# A tyrosine on a helical surface: minibinder variants against a rubrerythrin domain

A tyrosine sits among the serines and charged side chains of a largely helical site on the rubrerythrin diiron-binding domain-containing protein of an Atribacteria bacterium. It offers a binder both a ring to lean on and a hydroxyl for hydrogen bonding.

Target sequence: MSGGVFIGLEKKQIEVIELLAEHEKAISQLYKEYARKFPEQKDFWSKIAEEEIEHASWIFKLRSQAEKGSLYFKEGRFKTEAIKTSLEYVKSQIAEAQNSKISAKNALSVARDLESGLIEKKFFEIFEPDCREIKQVLLNLAAATREHYNRIEKAWNNKIKF

Starting minibinder, 93 residues: MKLTPEERREFSRELLALFRRGAAEAKRLRRAADAIPDEDDPEAIALYDAVFELFGSAPDRVFDYDLEDDPEAGEIDRRELREAIRLMREALR

This is the structural model for those sequences.
């Protein structure tokens, strides 16, 4: 029985889940702004933006599992301040995309930094899932982020025609 | 060599401050690169490369929870962190 770990940490773990889902939604919004700003790249950015919303929904569904005690969190794996700081950065880039002249290379540079950072955060490692299905969702999130990074790197190196 | 709670807080504060300063510098460098008409100009490419190196491809890596929660990983990350902080401070002047 690990009940003592759940009581004090449940609020923090729910906050982490909500911040991570909000972070994925913010990235989606950024890529939607790039889709609007760079019509020649619209399908590229729109597809990734849609996938980021799907990721946010997967993360948010874990919230109910944590509330029910069906999902354990490794204590102290993330600091909410780091996630909030990254979210602040994403929001500043949304504002820049909306209000400033930026190049398509600028947008790819930002996306490269963001997707690389998501890989390094090892999001799937902050959860201790009760079952294989939840573990598979976490692995799918990690794999999807690597796939996004690969697409962005190919575009950066001019290996993908838009 | 484990970090004390006070050292972890001090490193966390410094890392978050440097992250914000690095994000501002990356924005400046990207705008400078955008001002060069030919985006394939070696100077523009060097500016985008500098963004990648300055902040790293993984800005959260500098204050990853491994440094906070794993003393063995923290030892390795501490050395890289100190060097990254030194280089970022030099680049940010």
């Amino acid at each position: 029985m690990s009940g003592g770990v759940f009581i004090g940490l449940e609020k923090k773990q729910i906050e982490v889940i909500e911040l991570l889902a909000e972070h994925e939604k913010a990235i989606s919004q950024l890529y939607k702004e790039y889709a609007r700003k760079f019509p020649e790249q619209k399908d590229f950015w729109s597809k990734i933006a849609e996938e980021e919303i799907e990721h946010a929904s997967w993360i948010f569904k874990l919230r109910s599992q944590a509330e029910k005690g069906s999902l354990y969190f490794k204590e102290g794996r993330f600091k909410t301040e780091a996630i909030k700081t990254s979210l602040e950065y994403v929001k500043s880039q949304i504002a820049e995309a909306q209000n400033s002249k930026i190049s398509a290379k600028n947008a790819l540079s930002v996306a490269r930094d963001l997707e690389s950072g998501l890989i390094e955060k090892k999001f799937f490692e902050i959860f201790e899932p009760d079952c294989r299905e939840i573990k598979q969702v976490l692995l799918n999130l990690a794999a999807a982020t690597r796939e996004h990074y690969n697409r962005i790197e190919k575009a950066w190196n001019n290996k993908i025609k838009f | 060599m484990k970090l004390t709670p006070e050292e972890r807080r001090e490193f966390s504060r410094e890392l978050l401050a440097l992250f914000r300063r690095g994000a501002a510098e990356a924005k400046r460098l990207r705008r400078a690169a955008d001002a060069i008409p030919d985006e394939d100009d070696p100077e523009a490419i060097a500016l985008y490369d500098a963004v990648f190196e300055l902040f790293g491809s993984a800005p959260d890596r500098v204050f990853d929870y491994d440094l906070e929660d794993d003393p063995e990983a923290g030892e390795i990350d501490r050395r890289e962190l100190r060097e990254a902080i030194r280089l970022m401070r030099e680049a940010l002047r």

All structures and effects described here are a model's predictions, unverified by experiment.

At the start, the binder's first helix ran past that tyrosine, Tyr89, while its second lay against target Lys105, Arg112 and Trp156. Each mutant carried replacements in the binder and was compared with the parent sequence, meaning the best design up to that point.

## 1. Ala23 to Lys

Predicted affinity after Ala23 to Lys was sharply reduced. Alanine had rested against target Tyr89, and the mutant could not be placed reliably. A long, charged side chain probably had no room beside the ring.

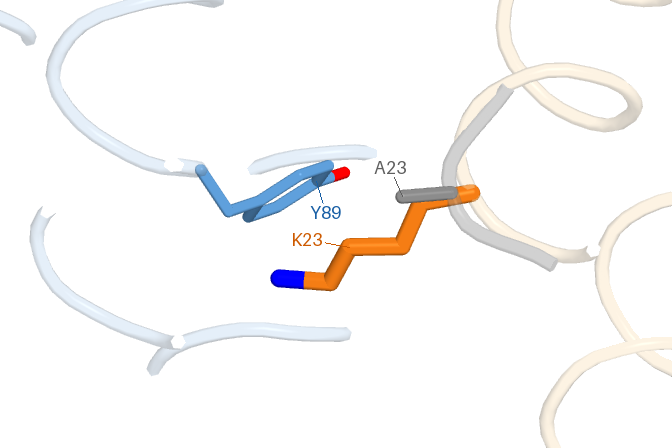
Ala23 to Lys overlaid on the parent's pose beside target Tyr89, with the old side chain gray, the new one orange and target residues blue. Each close-up shows one of several predicted models, with close polar atoms joined by dashes; some don't hold up in repeat predictions, and the text doesn't count them.

## 2. Phe63 to Asp

The modelled consequence of Phe63 to Asp was greatly weakened binding. This loop phenylalanine had touched target Ala82, a nonpolar contact that a carboxylate would be unlikely to replace. No dependable arrangement of the complex emerged.

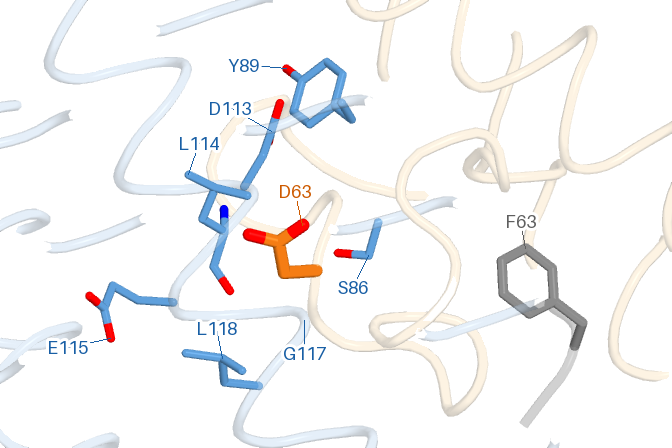
Phe63 to Asp overlaid on the parent's pose, with target Ser86, Tyr89, Leu114 and Leu118.

## 3. Val51 to Ala

The computed effect of Val51 to Ala was favorable. Valine, in the second helix, had grazed target Ser109 and Asp113, whereas alanine grazed only Asp113. The binder shifted, bringing its Phe52 against Asp113 and its Lys27 into a hydrogen bond with target Ser92. Less bulk may have let it settle. This mutant became the parent sequence.

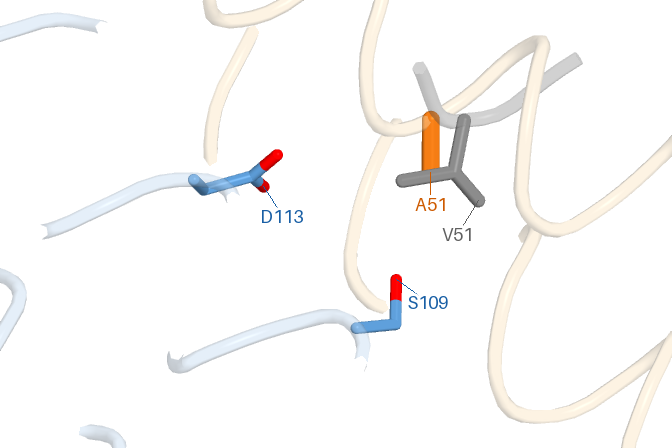
Val51 to Ala beside target Ser109 and Asp113.

## 4. Asp64 to Val

With Asp64 to Val, the modelled complex seemed about as tightly bound. The loop aspartate had leaned on target Arg77, while valine found no lasting partner, suggesting that this contact mattered little. Asp64 stayed.

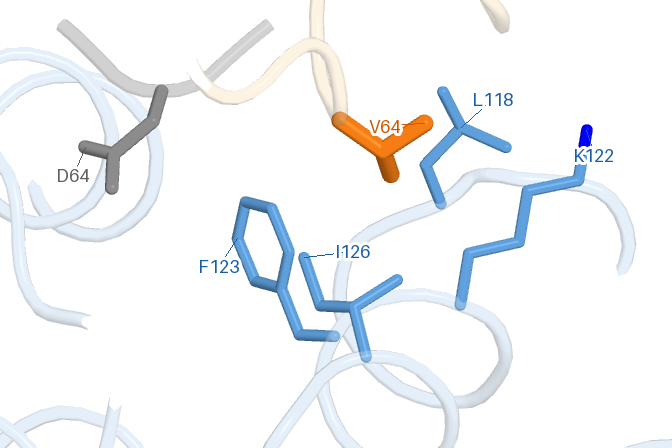
Asp64 to Val, with the parent overlaid on the new pose, near target Leu118, Lys122, Phe123 and Ile126.

## 5. Ile45 to Asp

For the Ile45 to Asp mutant, predicted binding strength grew. Isoleucine, in the second helix, had only brushed target Lys105 and Trp156. Aspartate formed salt bridges with target Lys105 and Lys159 as the binder moved, so matching their positive charge probably helped. The replacement was carried forward.

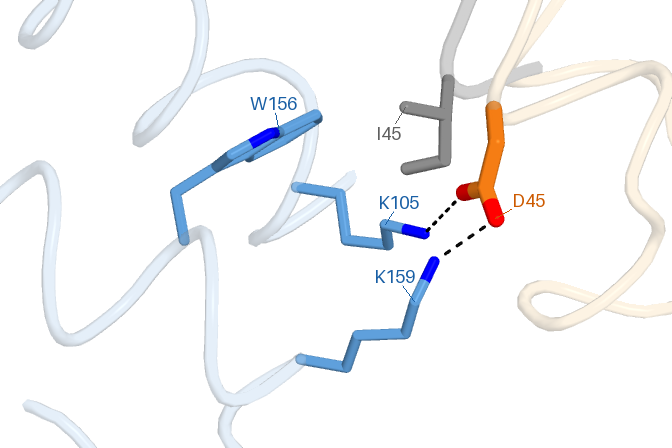
Ile45 to Asp with target Lys105, Trp156 and Lys159.

## 6. Phe63 to Asp

In this parent sequence, Phe63 to Asp made predicted binding weaker. The ring now lay against target Lys79, Ile119 and Lys122, and the residue's backbone hydrogen-bonded to Lys79. Aspartate touched only target Ala82, and the shifted binder also lost the hold of its Asp66 on Lys79. Phe63 was retained.

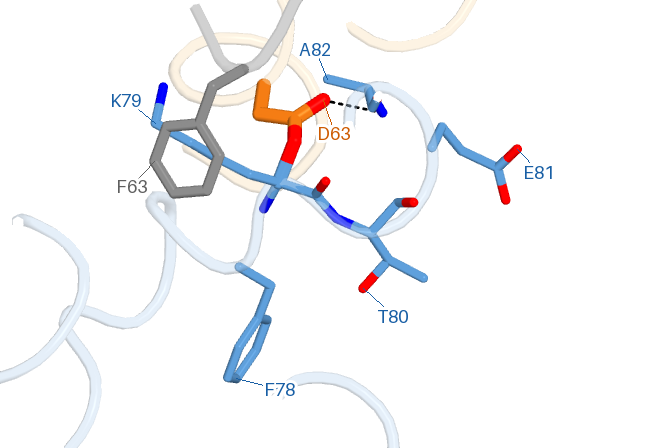
Phe63 to Asp, with the parent overlaid on the new pose, near target Phe78, Lys79 and Ala82.

## 7. Glu39 to Tyr

Expected affinity after Glu39 to Tyr was reduced. Both residues bonded to target Lys105 through the loop backbone, but tyrosine traded a salt bridge with target Lys161 for packing against Lys105. The charge pair may have been worth more, although binder Asp70 also lost its bridge to target Lys79.

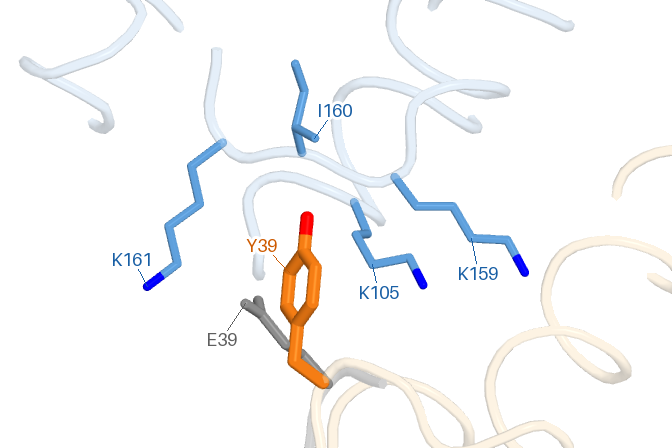
Glu39 to Tyr with target Lys105, Lys159, Ile160 and Lys161.

## 8. Arg30 to Gln, Phe52 to Tyr and Asp69 to Glu

The predicted consequence of Arg30 to Gln, Phe52 to Tyr and Asp69 to Glu was greatly strengthened binding. In the first helix, arginine had made a salt bridge with target Asp113 and a hydrogen bond to Ser109. Glutamine, whose amide both donates and accepts hydrogen bonds, linked target Tyr89, Gln93, Ser109 and Asp113, while its backbone bonded to Asn106.

Binder Tyr52 kept phenylalanine's packing against target Arg112 and Asp113, adding a hydrogen bond to Ser116 and a backbone bond to Asp113. Loop position 69 moved from target Arg77 and Phe78 to Gly76. The whole binder shifted too, and this mutant alone could not apportion credit. All three replacements were kept.

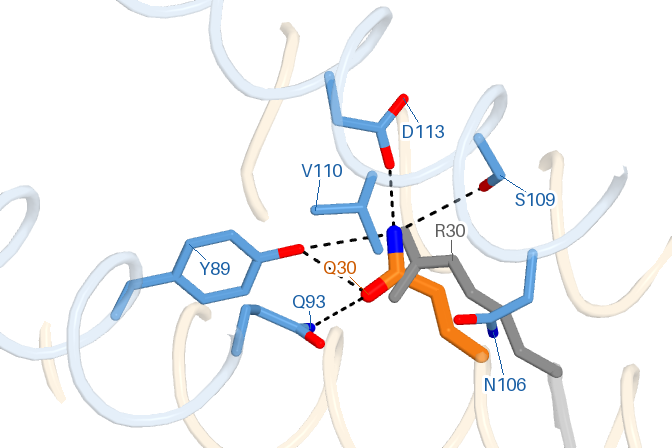
Arg30 to Gln among target Tyr89, Gln93, Asn106, Ser109, Val110 and Asp113.

## 9. Ala51 to Lys

The computed effect of Ala51 to Lys was strongly unfavorable. Where alanine had hardly met the target, lysine bonded to its Ser109 and formed a salt bridge with its Asp113. Binder Gln30 lost its hydrogen bonds to those same residues, so the new contacts apparently came at glutamine's expense.

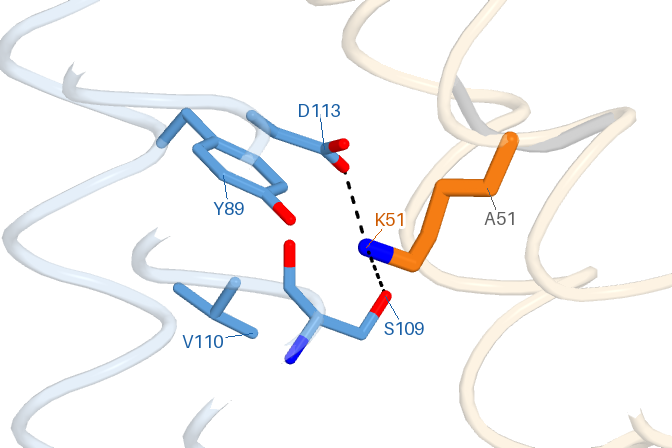
Ala51 to Lys with target Tyr89, Ser109, Val110 and Asp113.

## 10. Asp40 to Tyr, Asp45 to Asn and Ala51 to Val

With Asp40 to Tyr, Asp45 to Asn and Ala51 to Val, the modelled complex seemed far more loosely bound, and its geometry was uncertain. Binder Asp40 and Asp45 had paired with target Lys159 and Lys105, respectively. Removing either charge, or restoring bulk near target Asp113, could have contributed.

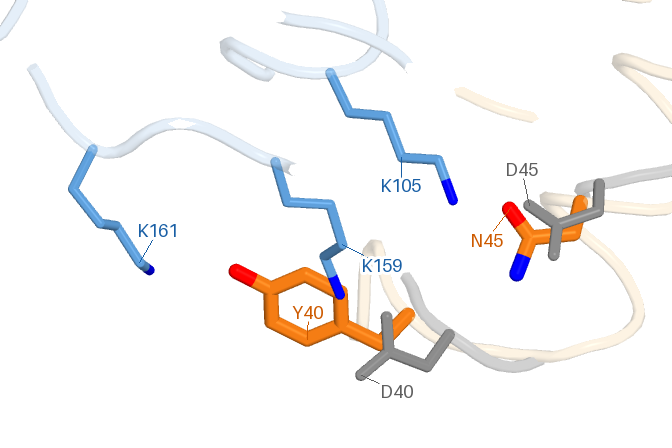
Asp40 to Tyr and Asp45 to Asn overlaid on the parent's pose, with target Lys105, Lys159 and Lys161.

## 11. Gln30 to Arg

For the Gln30 to Arg mutant, predicted binding strength shrank sharply. Arginine regained its salt bridge with target Asp113 and bonded to Tyr89 and Ser109, but missed Gln93. The binder shifted, pulling its Leu16 off target Phe78 and Ala82. This reversal isolated glutamine's value, suggesting that a compact amide fitted better than a long cation.

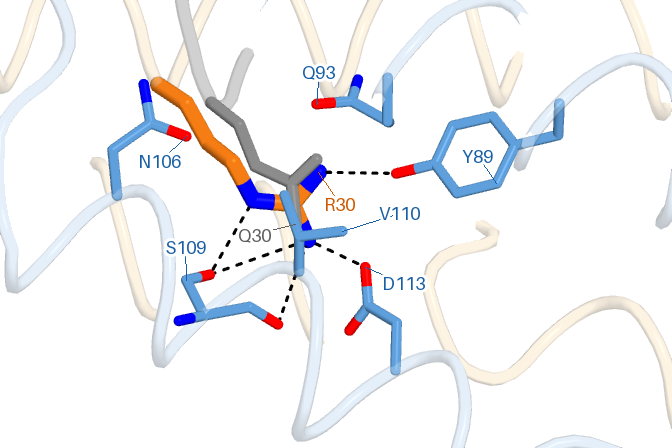
Gln30 to Arg among target Tyr89, Gln93, Ser109 and Asp113.

## 12. Asp45 to Trp

Asp45 to Trp made computed binding much weaker. The indole spread across target Lys105, Trp156 and Lys159, but the salt bridge to Lys105 was gone. As with isoleucine, nonpolar surface seemed a poor substitute for negative charge here.

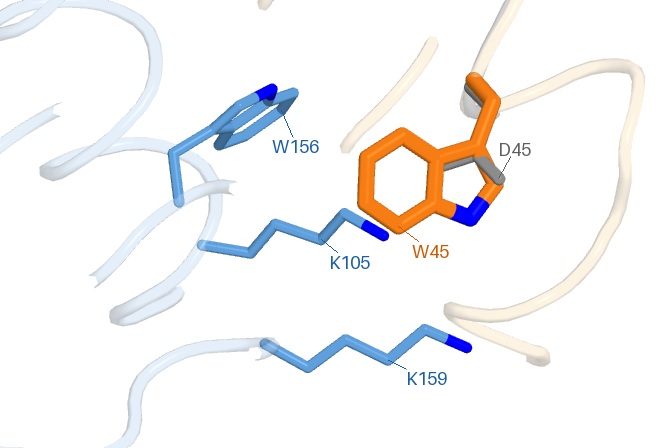
Asp45 to Trp with target Lys105, Trp156 and Lys159.

## 13. Asp40 to Gln, Gly56 to Tyr and Asp64 to Tyr

Predicted affinity after Asp40 to Gln, Gly56 to Tyr and Asp64 to Tyr was greatly reduced. Binder Gln40 lost the salt bridge to target Lys159, and binder Tyr56 exchanged backbone hydrogen bonds with target Ser116 and Gly117 for contact with Glu120. Binder Tyr64 gave up a bridge to target Lys122, nestling instead among Ala82, Lys121, Phe123 and Ile126. With the binder also shifting, no single replacement could be blamed.

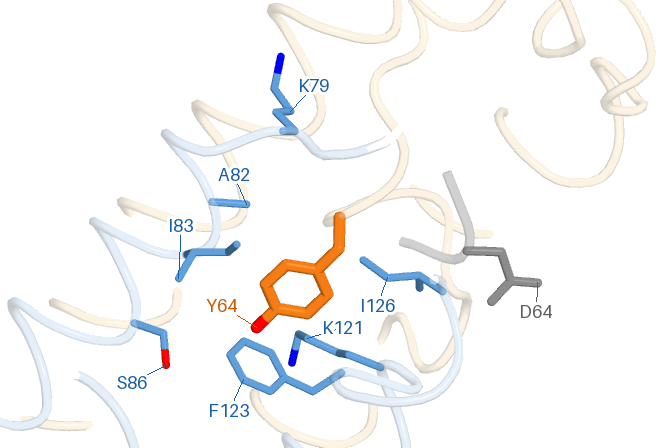
Asp64 to Tyr, with the parent overlaid on the new pose, near target Lys79, Ala82, Lys121, Phe123 and Ile126.

## 14. Gly56 to Leu

The expected consequence of Gly56 to Leu was severely weakened binding. Glycine, at the end of the second helix, had hydrogen-bonded through its backbone to target Ser116 and Gly117. Leucine touched Ser116 and Glu120 without those bonds, probably because its side chain held the backbones apart.

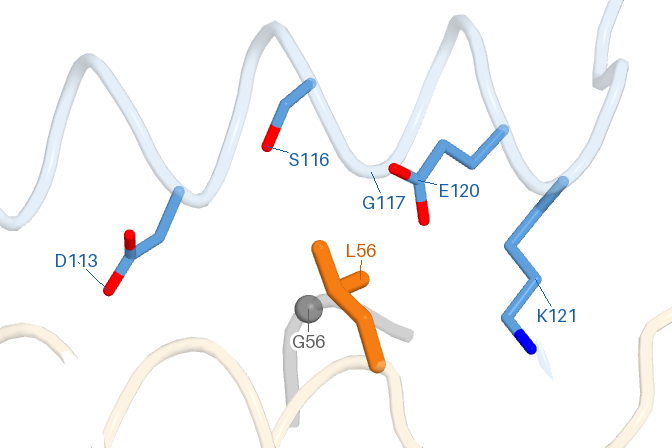
Gly56 to Leu, with the parent overlaid on the new pose, near target Ser116, Gly117 and Glu120.

## 15. Tyr52 to His

The modelled effect of Tyr52 to His was unfavorable. Histidine still lay against target Arg112 and Asp113 and hydrogen-bonded to the latter, but the link to Ser116 and the backbone bond to Asp113 disappeared. The smaller ring may have lacked tyrosine's reach.

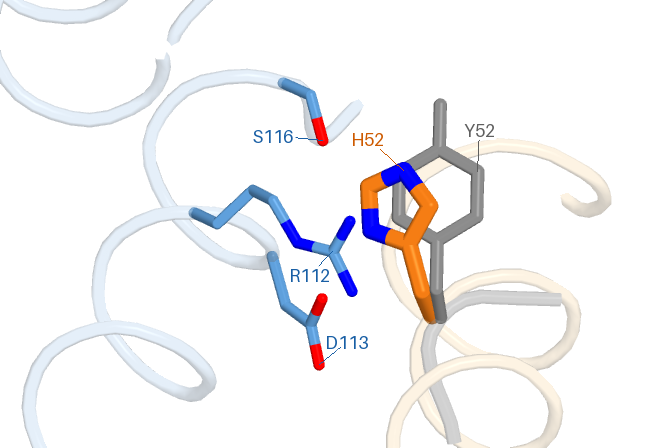
Tyr52 to His with target Arg112, Asp113 and Ser116.

## 16. Gly56 to Trp

With Gly56 to Trp, the predicted complex seemed much more loosely bound. Tryptophan covered target Ser116, Gly117 and Glu120 but forfeited glycine's backbone bonds. As with leucine, binder Phe55 left target Ser86, again suggesting too little room for a bulky side chain.

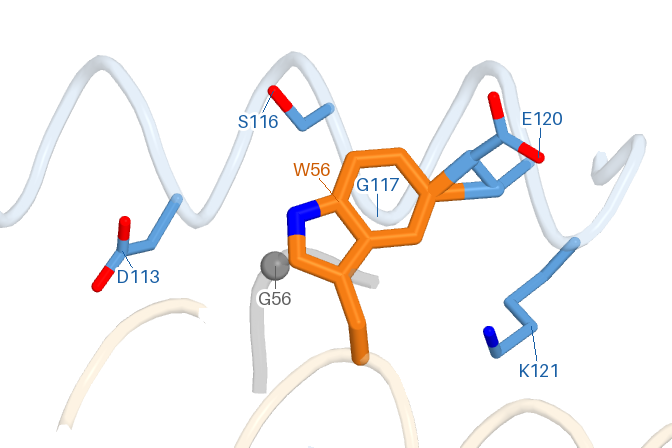
Gly56 to Trp with target Ser116, Gly117, Glu120 and Lys121.

## 17. Leu15 to Val

For the Leu15 to Val mutant, computed binding strength grew. In the first helix, both side chains touched target Phe78, so the local contacts did not explain the gain. Elsewhere, binder Asp66, Glu68 and Glu69 picked up target Glu75, Arg77 and Lys12, respectively, while binder Phe63 released target Lys79. The replacement was kept.

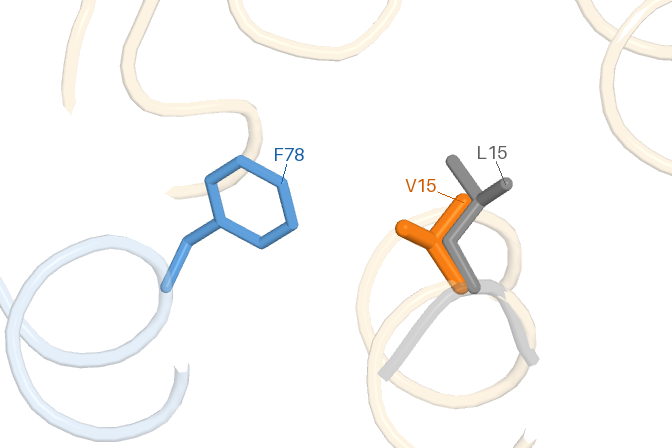
Leu15 to Val beside target Phe78.

## What this target wants from a binder

The best design combined Leu15 to Val, Arg30 to Gln, Ile45 to Asp, Val51 to Ala, Phe52 to Tyr and Asp69 to Glu. It was predicted to bind far better than the start, through a confidently modelled interface.

Final sequence: MKLTPEERREFSREVLALFRRGAAEAKRLQRAADAIPDEDDPEADALYDAAYELFGSAPDRVFDYDLEEDPEAGEIDRRELREAIRLMREALR

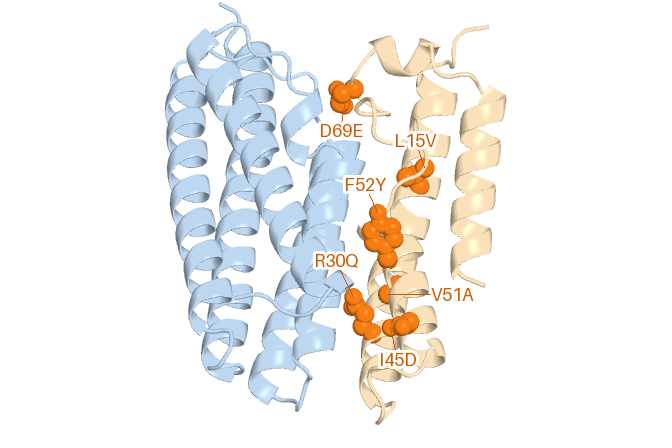
The final complex, with the target pale blue, the binder pale orange and side chains that differ from the start as orange spheres.

At the polar center of the site, the predictions favored glutamine at binder position 30, connecting target Tyr89, Gln93, Ser109 and Asp113. Tyrosine at 52 reached target Ser116 and outperformed histidine, though it was never compared with phenylalanine in isolation. Near the target's Lys105, Lys159 and Lys161, acidic residues were preferred at binder positions 39 and 45. Around target Phe78, the favored binder residues were the nonpolar Val15 and Phe63. Binder Leu16, Phe19, Tyr48 and Phe55 supplied further packing but were never varied.

The predictions also favored staying small where the helices met, with alanine at binder positions 23 and 51 and glycine at 56. They argued against bulk at those positions, arginine at 30, aspartate at 63, and aromatic rings in place of the acids facing the target's lysines, even when the replacement made new contacts of its own.